Side-chain replacements in a minibinder against ribosomal protein bS20

A methionine sat among lysines and arginines on a helical face of the target, bS20, a small ribosomal subunit protein from Entomospira. A 91-residue minibinder was modelled against this face. All structures and changes in binding came from computation, and none was measured.

Target sequence: MPNSRDSRKRDRQSKSVRLHNRSSKSAVRTVVKKFEYDLDEGKVSPENLRLVIKNLDTASRKGLIKKNAAARKKSRLMKRVNKLGKV

Starting binder: SNKEVKKALAEILKNAEERAKKSKSDEFEEFFKEFKKLMEKAISSKSNKEMKKLIKELIELAEKESKKMPDEKKLLEIILVILEVILDDLN

Structure prediction before any mutation:
């Protein structure tokens, strides 16, 4: 039954990778949505801005989001933060 | 792109200038004089190498002066994070 055992191992590894990638994308979206909600309320913290940028950069490096998509999102977020600084 | 980076730098400078006009702090006004000088050099720079050098100087200035200006700390920390992102994007 060697193929049965190898098949189960391969299936576990493939399922684990897919679950991890889906969870990682969801975590990034959650961090971004929370930060955008804070911006809608006129709240910005330097620590949360660093966290969002770090999450976008990490997701881009891991291939979870495209480089251009990450760059556009960072640019939009920084423009919103800069406008809040005018207060 | 360098054009987008220069536009972002110009927006930061405009915001800091508006704050300087409203500030009653001599320390912030002295900071802004040096900040403006470096920012204008970065915006007019001709190469990524020169721009990176000037942005690093801006980051060092903001880090140093934020410790001395608690009323301006939030603004300077936000500026610092934005400059760090721009520097990373130029790499």
């Amino acid at each position: 039954m060697p193929n049965s055992r190898d098949s189960r191992k391969r299936d576990r590894q493939s399922k684990s990778v897919r679950l991890h990638n889906r969870s990682s994308k969801s975590a990034v979206r959650t961090v971004v949505k929370k930060f955008e909600y804070d911006l809608d309320e006129g709240k910005v913290s330097p620590e949360n801005l660093r966290l969002v940028i770090k999450n976008l950069d990490t997701a881009s490096r891991k291939g979870l989001i495209k480089k251009n998509a990450a760059a556009r999102k960072k640019s939009r977020l920084m423009k919103r933060v800069n406008k809040l600084g005018k207060v | 792109s360098n054009k987008e980076v220069k536009k972002a730098l110009a927006e930061i400078l405009k915001n800091a200038e508006e704050r300087a006009k409203k500030s009653k702090s001599d320390e912030f006004e002295e900071f802004f004089k040096e900040f403006k000088k470096l920012m204008e050099k970065a915006i007019s720079s001709k190469s990524n190498k020169e721009m990176k050098k000037l942005i690093k100087e801006l980051i060092e200035l903001a880090e140093k002066e934020s410790k001395k200006m608690p009323d301006e700390k939030k603004l300077l920390e936000i500026i610092l994070v934005i400059l760090e992102v721009i520097l990373d994007d130029l790499n």

Binder helix 4 lay along target V44, P46, L49, R50, I53 and that methionine, M78, with salt bridges to target R50 and K74. Binder helix 1 reached target K86. Each mutant was made from the best design so far, called the template, and compared with it. All replacements were in the binder.

The first mutant combined K74Y and V85M in helix 4, where the lysine had rested on target V44 and the valine on target I53 and M78. The pair was annotated as affinity-reducing in the prediction. No reliable pose emerged, and the template stayed. Either larger side chain might have crowded the interface.

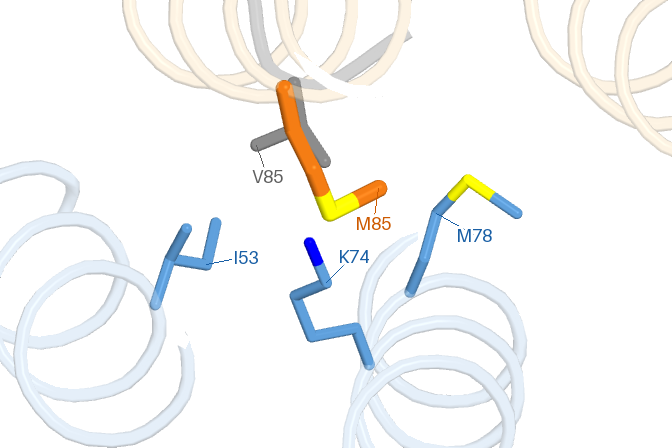
V85M beside target I53, K74 and M78, with the old side chain gray, the new one orange and target residues blue. Only one of the repeated predictions is pictured each time, with dashes for its possible hydrogen bonds; the text goes by what most predictions agree on, which may be fewer bonds.

N15D changed a helix 1 asparagine that lay against target K86. With this replacement, predicted affinity fell. The complex could not be modelled with confidence, and N15 stayed. A negative charge near lysine might seem attractive, but aspartate lacks the amide's hydrogen-bond donor, which may have mattered more.

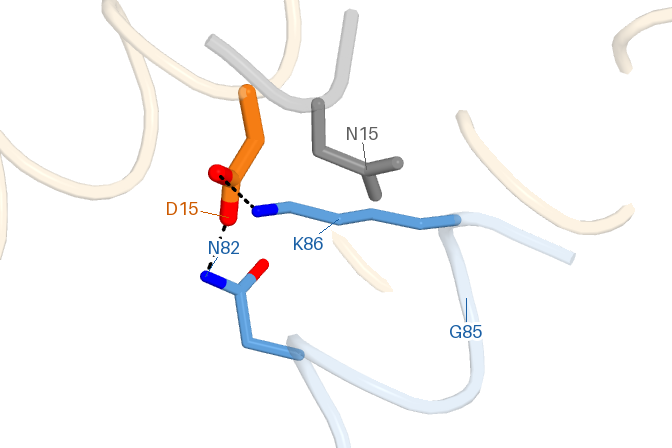
N15D with target N82, G85 and K86.

I82W replaced a helix 4 isoleucine that only grazed target L49, M78 and V81. Following it, the binder was predicted to bind about as strongly as before. The tryptophan lay on target M78 and N82, and binder N15 gained a hydrogen bond to target N82. However, binder V85 left target M78 and binder D89 lost its salt bridge to target K74. Gains and losses apparently cancelled, and the mutant was not kept.

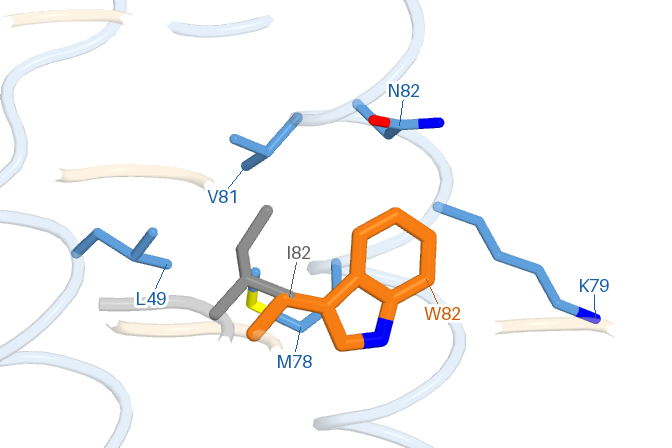
I82W with target L49, M78, K79, V81 and N82.

I78Y was paired with V85M. The isoleucine, in helix 4, had brushed target V44, P46 and V81, while the valine sat on target I53 and M78. On a quick pass, the pair seemed to hurt predicted binding. It gave no dependable pose and was dropped. Both unsuccessful pairs so far shared V85M, which cast suspicion on the methionine without isolating it.

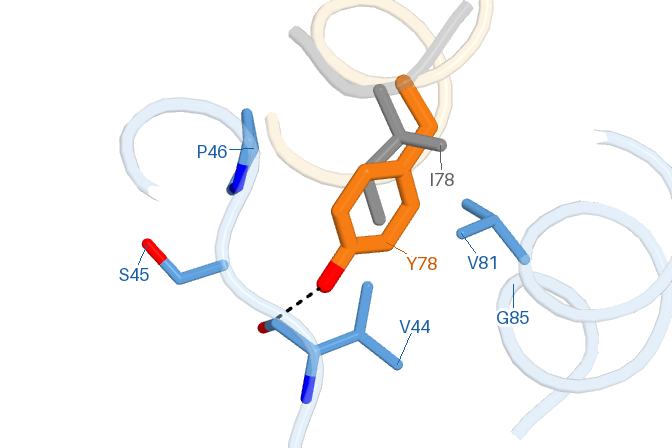
I78Y with target V44, S45, P46, V81 and G85.

N15A cut the asparagine beside target K86 back to a methyl group. Once it was in the sequence, computed affinity was lower. The pose was uncertain, and N15 again stayed. Since neither alanine nor aspartate could stand in, the neutral amide itself was probably useful.

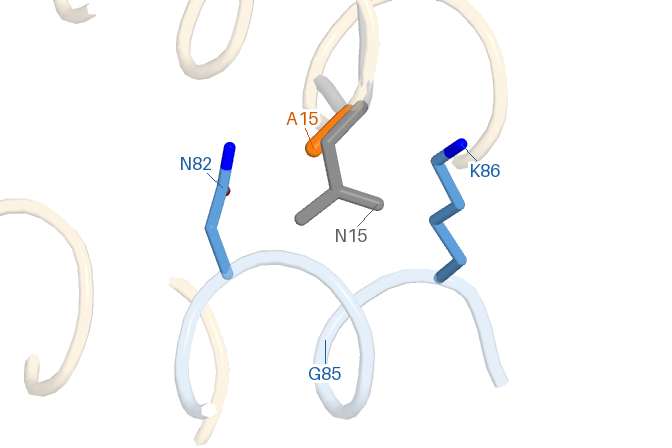
N15A, laid onto the earlier design's pose, with target N82, G85 and K86.

I12N put a polar residue in place of a helix 1 isoleucine at the fringe of target N82. Under this replacement, predicted affinity held roughly steady. The asparagine made equally little contact. Binder I78 settled on target P46, while binder E77 came near the like-charged target E47. Position 12 seemed to contribute little directly, and the template was unchanged.

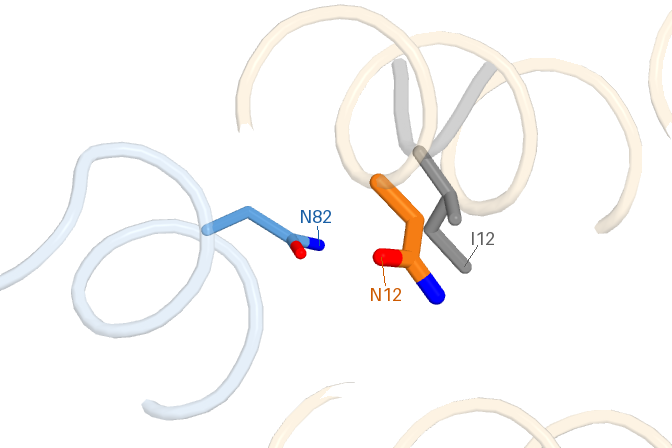
I12N with target N82.

I12K and I78A replaced two lightly engaged isoleucines, the former near target N82 and the latter near target V44, P46 and V81. The computed annotation was affinity-reducing. No trustworthy pose was found, and both were discarded. Adding positive charge near a basic target or removing nonpolar surface could each have been responsible.

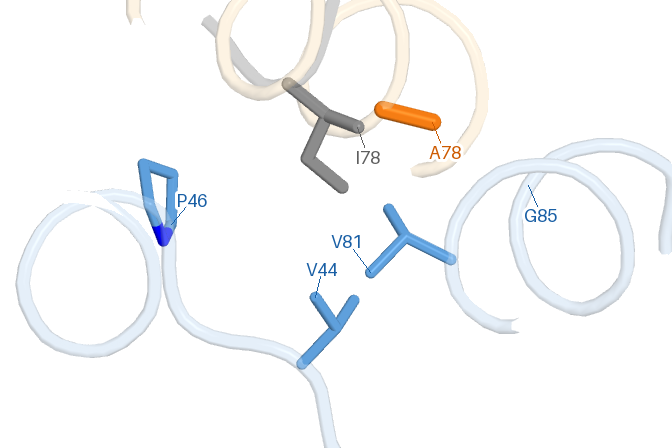
I78A with target V44, P46, V81 and G85.

I82G removed the side chain that had skimmed target L49, M78 and V81. With it, predicted affinity rose, and the mutant became the template. The glycine scarcely met target M78, but the pose shifted. Binder K74 gained contact with target P46 and binder V85 with target K74. Binder V81 left target P46, binder D89 lost its salt bridge, and binder D88 approached the like-charged target D57. Glycine usually costs helix stability, but here it may have let the helix seat better.

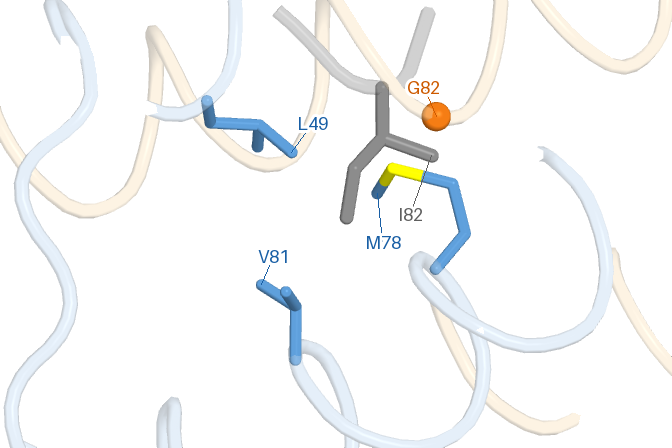
I82G with target L49, M78 and V81.

K7D reversed a charge in helix 1, at a position with no lasting target contact. Following this replacement, the binder was predicted to bind more strongly, and D7 entered the template. The aspartate made no steady contact either, although binder E11 now lay against target N82. Direct contacts explained little; a more negative binder may have suited the basic target at a distance.

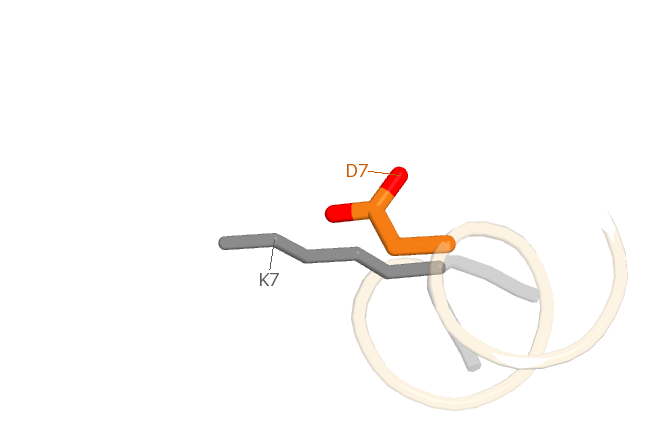
K7D, with no target residue close enough to be drawn.

G82R and D89V were made together in helix 4, where the glycine had been in slight contact with target M78 and the aspartate with target A71. A quick pass suggested that they hurt predicted binding severely. There was no credible pose, and neither was kept. The pair refilled position 82 and made the binder more positive, and either effect could have been costly.

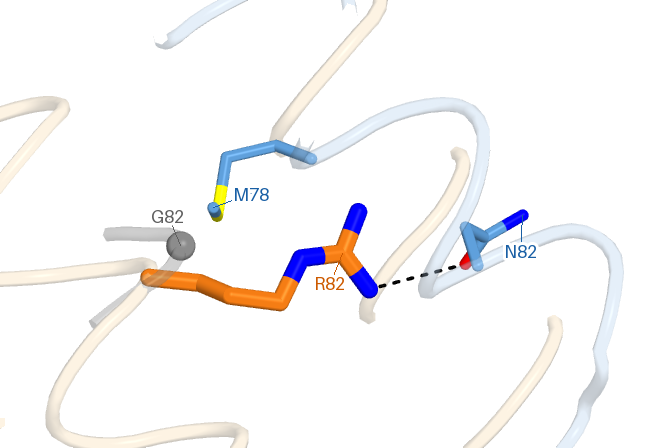
G82R with target M78 and N82.

G82V alone added a small branched side chain where glycine just reached target M78. Once it was in place, expected affinity was far lower. The pose could not be established, and glycine stayed. Like the original isoleucine, valine branches next to the backbone, which may have obstructed the shifted seating.

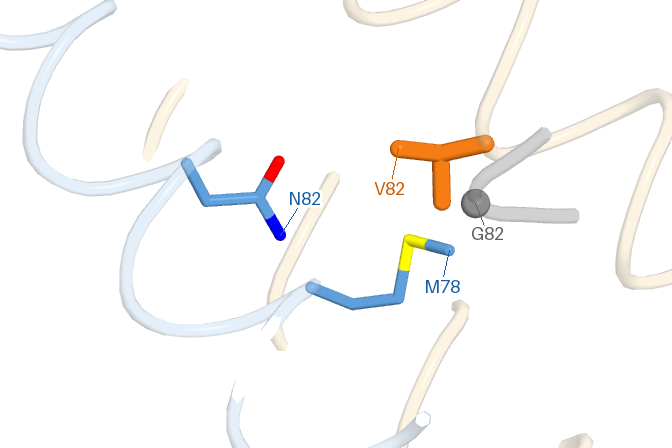
G82V with target M78 and N82.

E11F replaced the helix 1 glutamate resting on target N82. Under this replacement, computed affinity went down sharply. The mutant had no convincing pose and was set aside. An aromatic ring probably suited this polar, lysine-rich edge of the target much less than a flexible acid did.

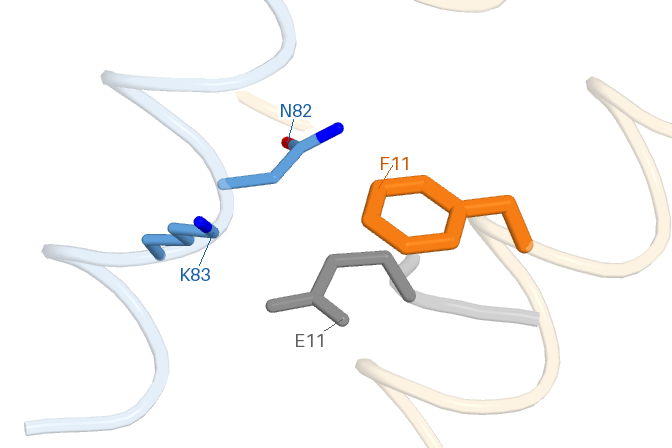
E11F with target N82 and K83.

V85S changed the valine that now touched target I53, K74 and M78. The prediction annotated it as strongly affinity-reducing. Serine kept only target I53. Among other rearrangements, binder D88 lost a salt bridge to target K74, and binder E11 moved from target N82 to K79. A small hydroxyl side chain presumably could not cover this nonpolar patch, and V85 stayed.

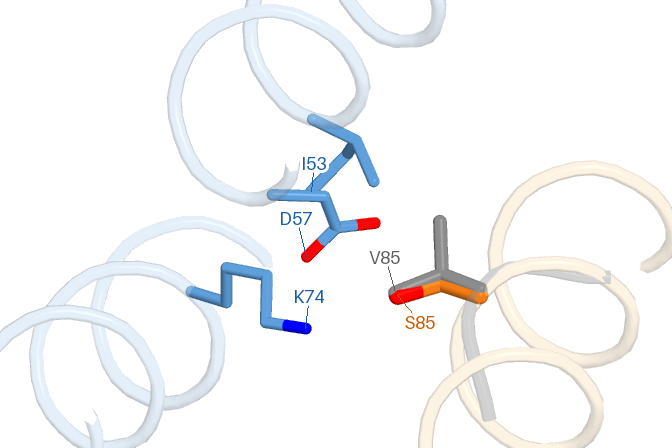
V85S with target I53, D57 and K74, the old binder laid onto the new pose.

K74F and V81I came as a pair in helix 4. The lysine had hydrogen-bonded to the backbone of target V44 and touched target P46, and the valine had rested on target L49 and R50. With both, predicted affinity rose, giving a new template. The phenylalanine lay on target V44 and P46, and the isoleucine reached target P46 and M78 as well as L49 and R50. Binder I78 traded target V44 for P46 and V81. Fuller nonpolar coverage probably outweighed the lost hydrogen bond, though neither replacement could be credited alone.

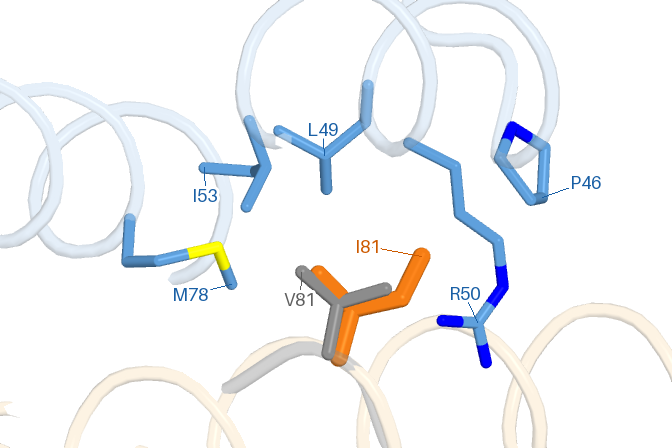
V81I with target P46, L49, R50, I53 and M78.

I12V and L75F altered a helix 1 isoleucine that grazed target N82 and a helix 4 leucine that touched target V87. Following them, the binder was predicted to bind much more weakly. Neither new residue held a target contact, although binder N15 gained one with target N82. The contacts hardly explained so large a drop; disturbed packing within the binder was one possibility. Both were dropped.

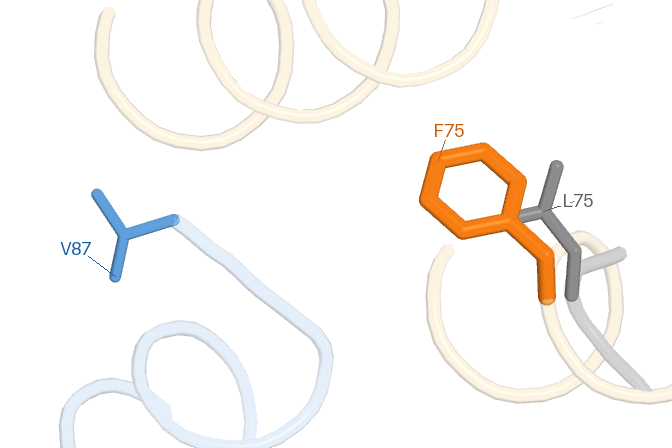
L75F with target V87.

A8H was combined with D88W. The alanine, in helix 1, had barely reached target N82. The aspartate, in helix 4, formed a salt bridge with target K74 while lying near the like-charged target D57. On a quick pass, the pair seemed to hurt modelled binding. Histidine met target M78 and tryptophan target D57, while binder D89 took over the salt bridge and binder L75 left target V87. The added bulk may have fitted poorly at either position, and the template stayed.

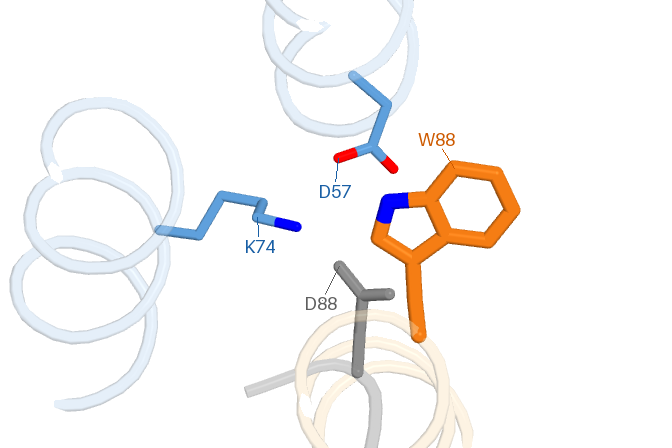
D88W with target D57 and K74.

G82M placed a long, flexible side chain at the glycine bordering target M78. Once it was in the sequence, predicted affinity was lower. The methionine touched target M78, V81 and N82, and binder D89 gained a salt bridge to target K74. But binder N15 lost a hydrogen bond to the backbone of target N82, and binder E77 lost its salt bridge to target R50. Filling the space apparently displaced useful contacts elsewhere, so glycine remained.

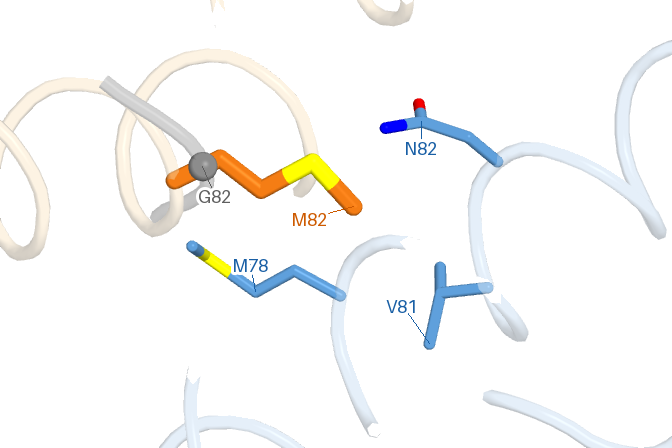
G82M with target M78, V81 and N82.

I81E introduced an acid where isoleucine contacted target P46, L49, R50 and M78. Under this replacement, predicted affinity went down steeply. No reliable pose remained, and I81 was retained. Despite the nearby arginine, the pocket was largely nonpolar, and burying a carboxylate there was probably expensive.

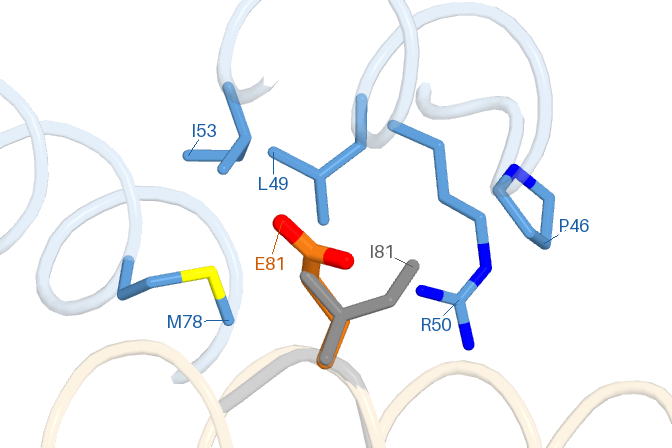
I81E, laid onto the earlier design's pose, with target P46, L49, R50, I53 and M78.

A8V enlarged the helix 1 alanine that had only brushed target N82. The computed annotation was affinity-enhancing, and the mutant became the template. Valine lay against target S75 and K79, and binder E4 also reached target S75. Binder N15 exchanged its hydrogen bond to the backbone of target N82 for one to the side chain, while binder E11 left that residue and binder L75 left target V87. The modest extra bulk probably extended helix 1's hold along the target.

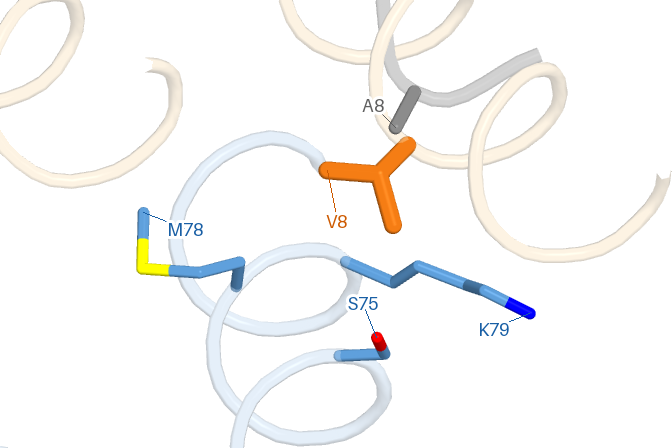
A8V with target S75, M78 and K79.

This was the best design of the run, carrying K7D, A8V, K74F, V81I and I82G. It had a confidently modelled interface and was predicted to bind far better than the starting binder.

Final binder: SNKEVKDVLAEILKNAEERAKKSKSDEFEEFFKEFKKLMEKAISSKSNKEMKKLIKELIELAEKESKKMPDEKFLLEIILIGLEVILDDLN

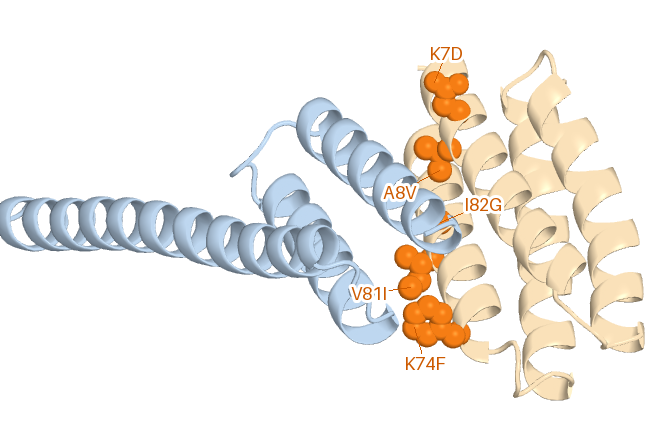
The whole final complex, with the target pale blue, the binder pale orange and side chains that differ from the start as orange spheres.

The predictions favored a nonpolar stripe on binder helix 4: F74 over target V44 and P46, I78 on target P46 and V81, I81 among target P46, L49, R50 and M78, and V85 on target I53, K74 and M78. They favored glycine at binder position 82, although size alone did not explain this, since tryptophan had matched isoleucine. On helix 1, they preferred valine at position 8 against target S75 and K79, aspartate over lysine at 7, and asparagine at 15 for target N82. Acids bordered the modelled interface, with binder E11, E77 and D88 pairing with target K86, R50 and K74, respectively. The predictions argued against an acid at binder position 81, serine at 85, an aromatic ring at 11, loss of the amide at 15 and refilling position 82.